An arginine stands out in the target site studied here, a positive charge on a helix beside a patch of largely hydrophobic side chains. The target is an anti-sigma factor antagonist from the Bacteroidota/Chlorobiota group, possibly a single domain of it, and the binder is a 126-residue nanobody. Every structure and every effect on binding described here is predicted by computation, not measured.

Target sequence: MEINTVRTDDSVELKLEGRLDITFQESLEEAITAAFDENPKKIIVNCEGLTFISSAGLRVFMKAHKLSASTGVELYIAKLNETTKKIFDITGYLAIFNLID

Starting nanobody: QVQLQESGGGLVAAGGSLRLSCAASGNLSRALLTGWYRQAPGKERELVASINFDGLLTYADSVKGRFTISRDNAKNTVYLAMASLKPEDTAVYYCAAIFLGRDPSGRRPSPLDYYWGQGTQVTVSS

Residues are numbered sequentially along each chain, with no antibody numbering scheme, and all substitutions are in the binder.

The arginine is target Arg59, which forms a salt bridge with Asp54 in the binder's CDR2 loop. Next door, binder Phe53 lies against target Ser55, Leu58, Arg59, Thr91 and Tyr93. CDR1 meets target Ile90 and Thr91, while CDR3 reaches from Ile90 across to the loop carrying target Phe52. Each trial is compared with the best design so far, initially this one.

## Trial 1: Position 109

Pro109Thr replaces a CDR3 proline that rests against target Thr83. The ranking is essentially unchanged, and the starting design stays. Threonine keeps that contact and hydrogen-bonds to the backbone of target Thr51, but binder Ser110 loses its bond to the backbone of target Ile53. Gain and loss may cancel.

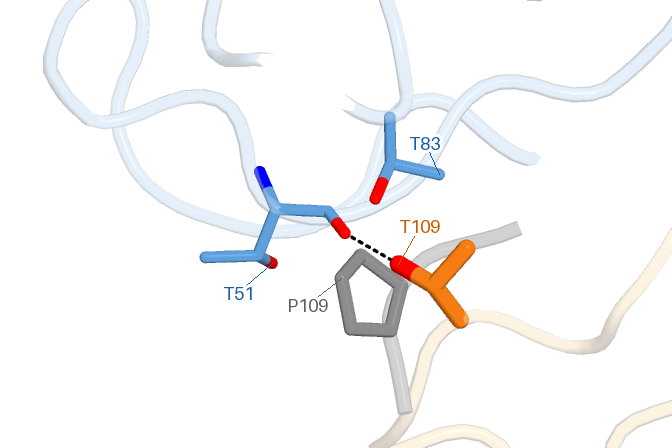
Pro109Thr near target Thr51 and Thr83, with the old side chain in gray, the new in orange and target residues in blue. These views use one predicted model apiece and draw its polar contacts as dashes; some don't hold up in repeat predictions, and the text doesn't count them.

## Trial 2: Position 54

Asp54Tyr removes the CDR2 carboxylate paired with target Arg59. The design ranks lower. Tyrosine lies against target Leu58, Arg59 and Tyr93 and hydrogen-bonds to each, but the salt bridge is gone, and binder Leu112 leaves target Ile90. Accommodating the large ring may disturb the fit elsewhere.

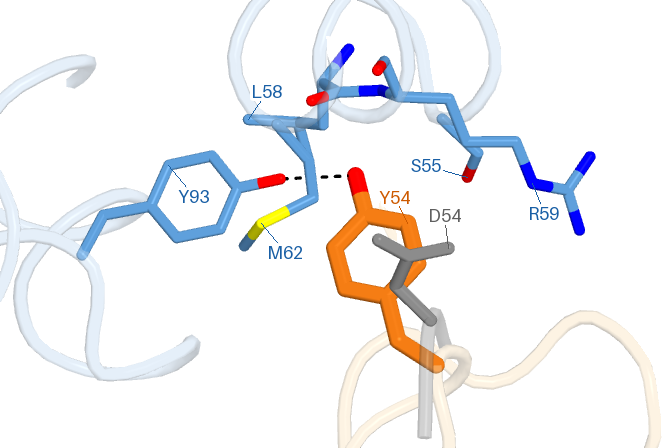
Asp54Tyr with target Ser55, Leu58, Arg59, Met62 and Tyr93.

## Trial 3: Positions 54, 58 and 100

Asp54Ala + Thr58Ala + Leu100His changes the salt-bridging aspartate, a CDR2 threonine that grazes target Gly92, and a CDR3 leucine seated on target Ser54 and Ile87. Together they lower the rank. Ala54 only brushes target Arg59, Ala58 has no lasting contact, and His100 shifts to target Phe52 and the Ile53 backbone. Binder Leu32, Phe53 and Ser110 also lose contacts. Weaker hydrophobic packing may contribute, but no single substitution can be blamed.

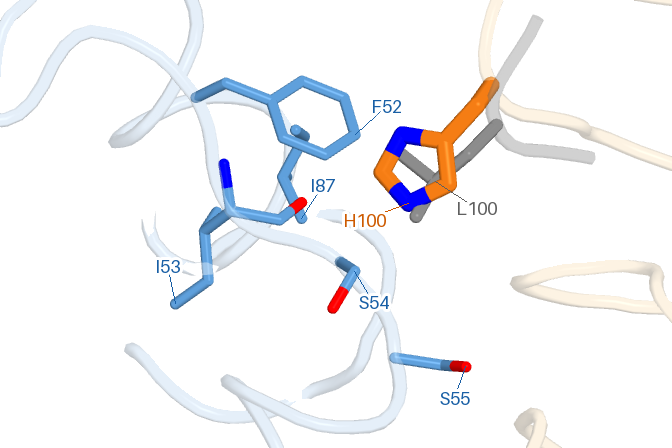
Leu100His with target Phe52, Ile53, Ser54, Ser55 and Ile87.

## Trial 4: Position 110

Ser110Gly strips the side chain from a CDR3 residue that touches target Phe52 and hydrogen-bonds to the Ile53 backbone. The result ranks level with the starting design, which is retained. Glycine merely skims target Phe52 and Thr83, so the serine's contacts apparently contribute little.

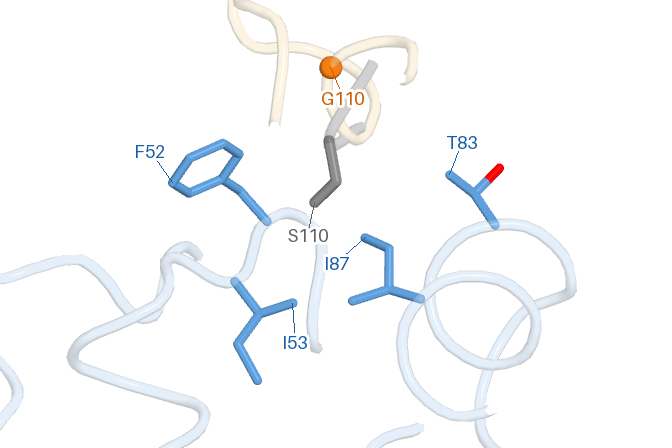
Ser110Gly with target Phe52, Ile53, Thr83 and Ile87.

## Trial 5: Positions 53, 108 and 110

Phe53Leu + Arg108Glu + Ser110Asn alters the CDR2 ring lying between target Leu58 and Tyr93, a CDR3 arginine with no lasting contact, and the serine beside target Phe52. This combination ranks higher and becomes the best design so far.

Leu53 keeps target Ser55, Leu58 and Thr91 but lets go of Arg59 and Tyr93, while binder Asp54 gains a hydrogen bond to that tyrosine. Asn110 preserves the serine's contacts and adds packing against target Ile53 and Ile87. Glu108 sits at the fringe of target Arg19 and Phe52, and binder Asp103 now forms a salt bridge with Arg19. Removing a positive charge may ease the loop's approach to that arginine, though the credit cannot be divided among the substitutions.

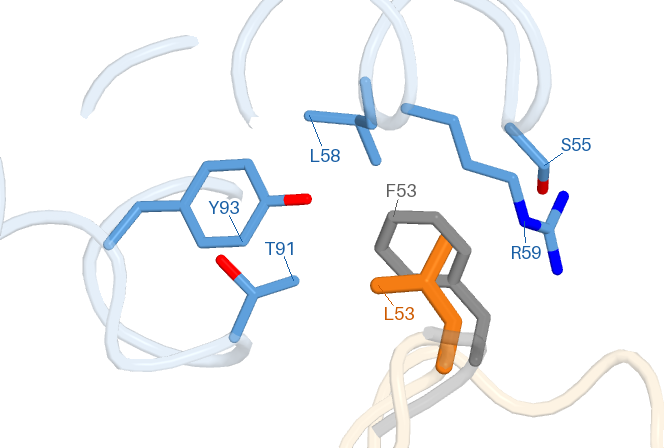
Phe53Leu with target Ser55, Leu58, Arg59, Thr91 and Tyr93.

## Trial 6: Position 108

Glu108Ser removes the new negative charge at the edge of target Arg19 and Phe52. The rank hardly moves, and glutamate stays. Serine makes the same glancing contacts, suggesting that an acid is not required here.

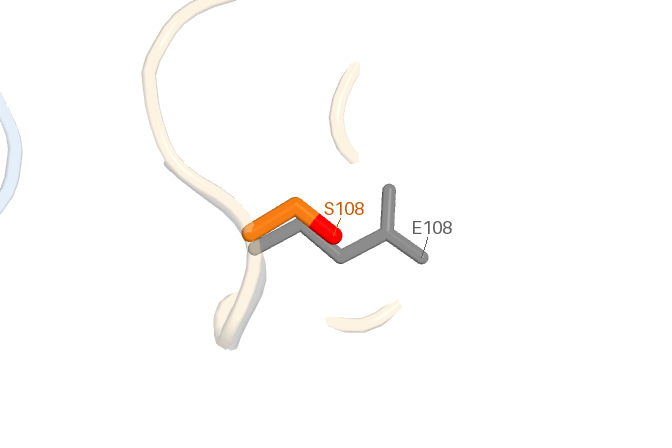
Glu108Ser, with no target residue close enough to draw.

## Trial 7: Position 54

Asp54Val replaces an aspartate that now pairs with target Arg59, touches Met62 and hydrogen-bonds to Tyr93. The variant ranks about the same and is not adopted. Valine rests against target Arg59 and Met62. Binder Leu112 gains target Lys86, while the bridge from binder Asp103 to target Arg19 disappears. Compact hydrophobic packing can apparently stand in for the polar interactions of Asp54.

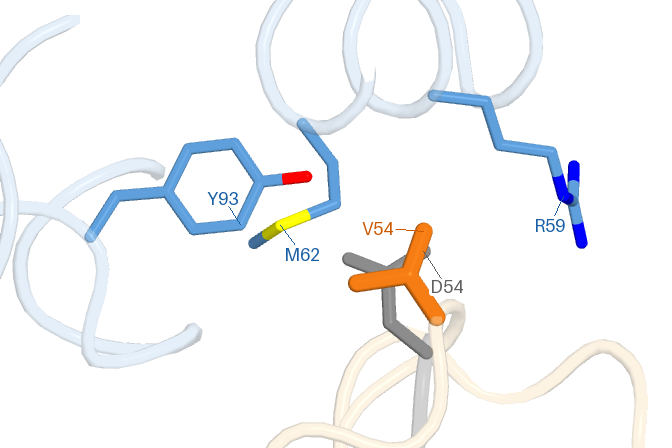
Asp54Val with target Arg59, Met62 and Tyr93.

## Trial 8: Position 32

Leu32Pro changes a CDR1 leucine that leans on target Thr91. A lower rank follows. Proline scarcely reaches target Ser55 and Thr91, and binder Leu53 loses Thr91 too. The short, rigid ring probably leaves this threonine poorly covered.

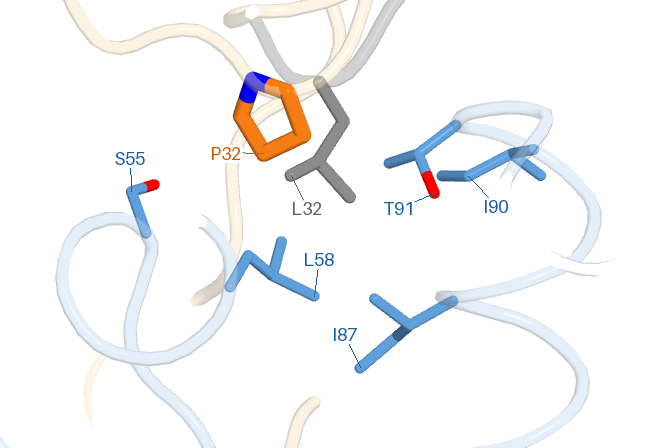
Leu32Pro with target Ser55, Leu58, Ile87, Ile90 and Thr91.

## Trial 9: Position 56

Leu56Phe enlarges a CDR2 side chain lying on target Gly92. It ranks below the best design so far. Phenylalanine finds no lasting contact, although binder Leu53 and Asp54 gain packing against target Tyr93. Leucine's shape may suit the turn at Gly92 better than a flat ring does.

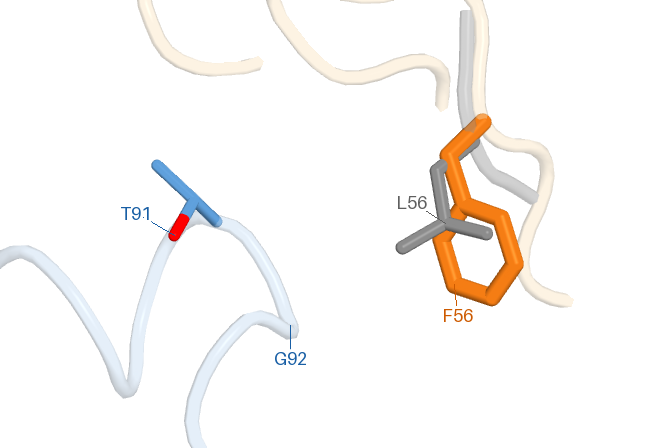
Leu56Phe with target Thr91 and Gly92.

## Trial 10: Position 34

Thr34Met lengthens a CDR1 residue that has no stable contact with the target. The two designs rank alike, so threonine remains. Methionine does not engage the target either. Binder Leu112 trades target Ile90 for Lys86, and binder Leu53 loses target Thr91, with no evident net effect.

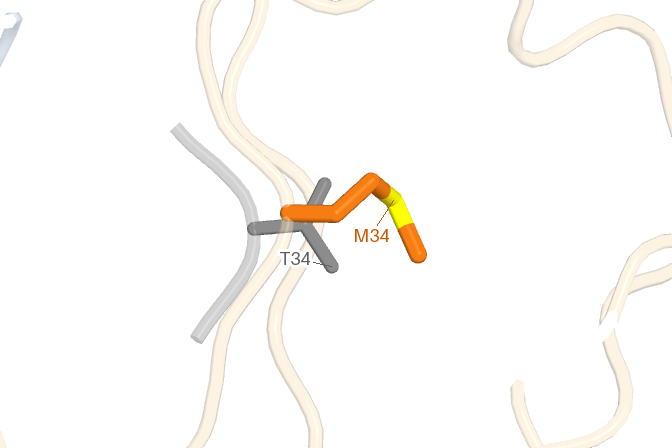
Thr34Met, with no target residue within drawing range.

## Trial 11: Position 54

Asp54Pro puts a ring in place of the aspartate that engages target Arg59, Met62 and Tyr93. The design ranks far lower. Proline touches Met62 and Tyr93 but not Arg59, and binder Leu53 and Leu56 lose target Thr91 and Gly92, respectively. Since valine is tolerated, lost charge is unlikely to be the whole explanation. Proline's constrained backbone probably distorts CDR2.

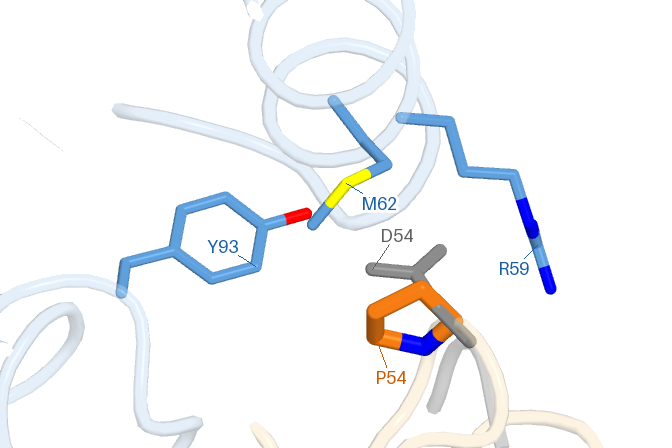
Asp54Pro with target Arg59, Met62 and Tyr93.

## Trial 12: Position 111

Pro111Lys exchanges a CDR3 proline that makes no sustained contact with the target. The variant ranks higher and is carried forward as the best design so far. Lysine makes no sustained contact either, so the contacts do not explain the gain. One possibility is that a freer backbone helps neighboring Asn110 and Leu112 settle.

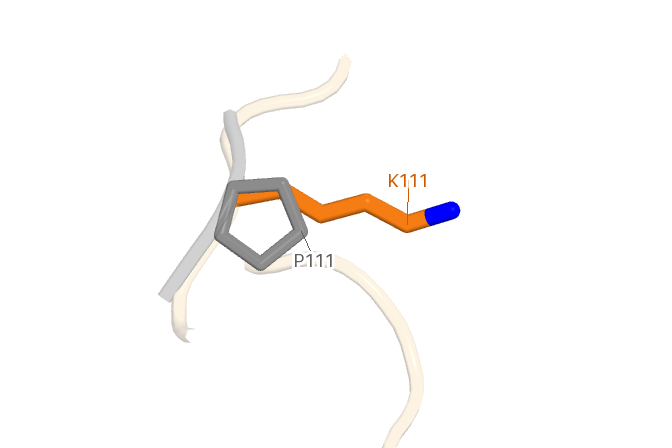
Pro111Lys, with no target residue near enough to show.

## Trial 13: Positions 53, 100 and 107

Leu53Met + Leu100Ile + Arg107Trp changes the leucine on target Ser55, Leu58 and Thr91, the leucine on target Ser54, Ser55 and Ile87, and a CDR3 arginine just reaching target Arg19. The set ranks lower. Met53 packs against target Arg59 in place of Thr91, Ile100 loses target Ser55, and Trp107 finds no partner. Binder Asn110 and Leu112 also shift. The leucines may fit better, but their effects are not isolated.

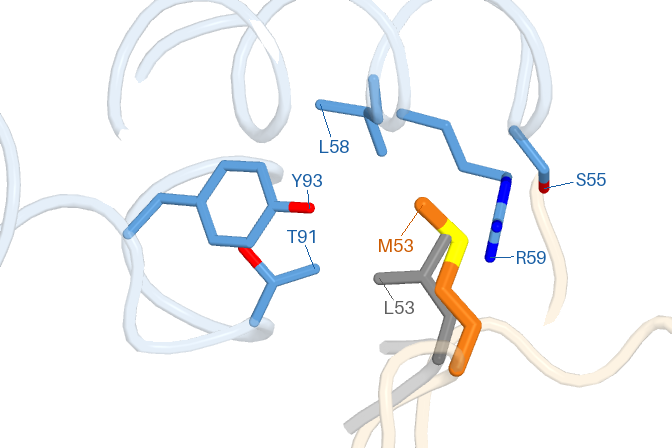
Leu53Met with target Ser55, Leu58, Arg59, Thr91 and Tyr93.

## Trial 14: Positions 32, 106 and 107

Leu32Ile + Gly106Phe + Arg107Met alters the leucine on target Thr91, a CDR3 glycine whose backbone hydrogen-bonds to target Arg19, and the adjacent arginine that grazes Arg19. No clear change in rank results, and none is kept. Ile32 covers target Ile90 and Thr91, Phe106 retains the backbone bond and adds packing on Arg19, and Met107 stays peripheral. Binder Leu56 gains target Ile96, but binder Leu53 loses Thr91, which may offset the additions.

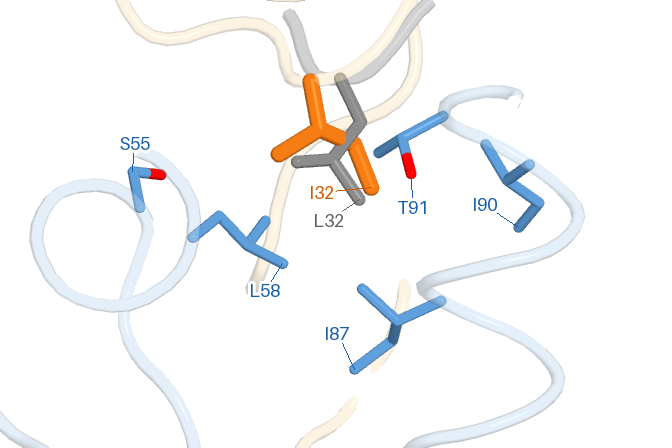
Leu32Ile with target Ser55, Leu58, Ile87, Ile90 and Thr91.

## Trial 15: Positions 56, 107 and 114

Leu56Gln + Arg107Phe + Tyr114Thr replaces residues that only lightly touch the target: the leucine at Thr91 and Gly92, the arginine at Arg19, and a CDR3 tyrosine at Lys86 and Ile90. The design falls in rank. Gln56 brushes target Met62, Phe107 remains marginal, and Thr114 loses touch, although binder Leu53 gains target Tyr93. These small changes offer no clear explanation.

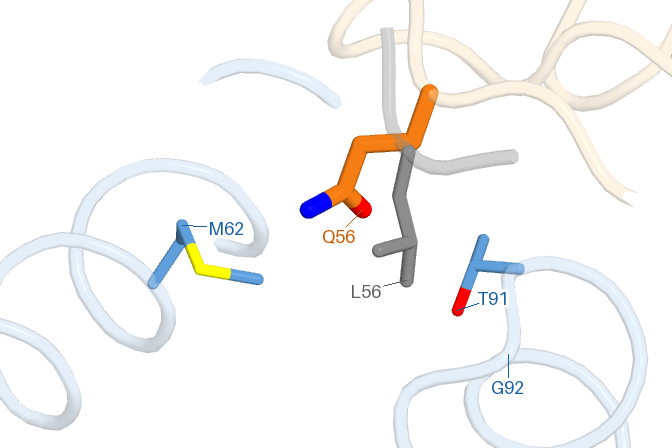
Leu56Gln with target Met62, Thr91 and Gly92.

## Trial 16: Position 110

Asn110Tyr enlarges the residue that lies against target Phe52 and Ile87 and hydrogen-bonds to the Ile53 backbone. This design ranks lower. Tyrosine makes only slight contact with Ile53. Binder Leu100 loses target Ile87, and binder Asp103 loses target Arg19 and Phe52. Glycine also gives up the hydrogen bond without penalty in the starting design, so the likelier problem is bulk displacing CDR3.

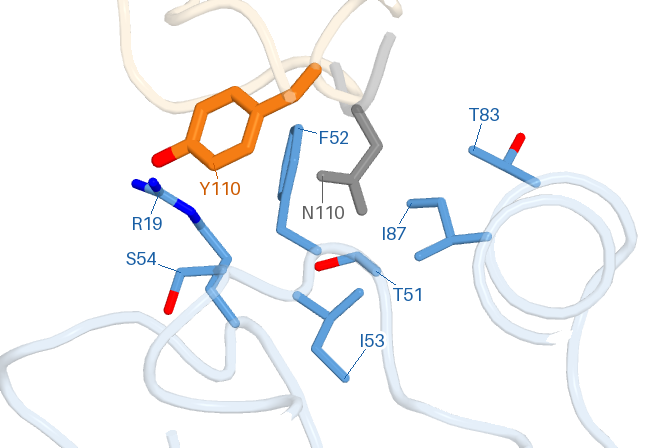
Asn110Tyr with target Arg19, Thr51, Phe52, Ile53, Ser54, Thr83 and Ile87.

## What the target asks of a binder

The best design overall comes from trial 12 and carries Phe53Leu + Arg108Glu + Ser110Asn + Pro111Lys. It ranks far higher than the starting design, and its interface is predicted with confidence.

Final nanobody: QVQLQESGGGLVAAGGSLRLSCAASGNLSRALLTGWYRQAPGKERELVASINLDGLLTYADSVKGRFTISRDNAKNTVYLAMASLKPEDTAVYYCAAIFLGRDPSGREPNKLDYYWGQGTQVTVSS

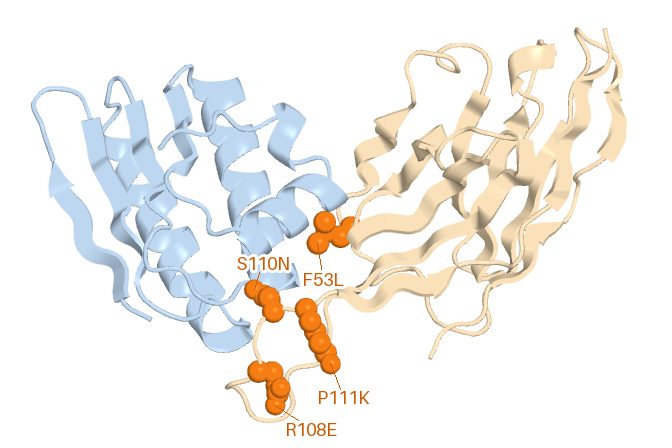
The final complex, with the target in pale blue, the binder in pale orange and side chains that differ from the start as orange spheres.

The predictions favor aliphatic side chains over the target's helices. Binder Leu32, Leu33, Ile98 and Leu112 cover target Ile90 and Thr91, with binder Asn52 bonding to the Thr91 backbone. Binder Leu53 sits on target Ser55, Leu58 and Thr91, and binder Leu100 on target Ser54, Ser55 and Ile87. Facing target Arg59, position 54 suits a compact residue, either aspartate or valine.

Along the target's loops, the favored design is more polar. Binder Asp103 and the backbones of residues 106 and 108 engage target Arg19, while a modestly sized Asn110 fits beside target Phe52 and bonds to the Ile53 backbone. Lysine is preferred to proline at 111, despite making no steady contact.

The predictions argue against proline at binder positions 32 and especially 54, and against the aromatic rings tried at 54, 56 and 110, where added bulk appears to cost more in fit than it gains in contact.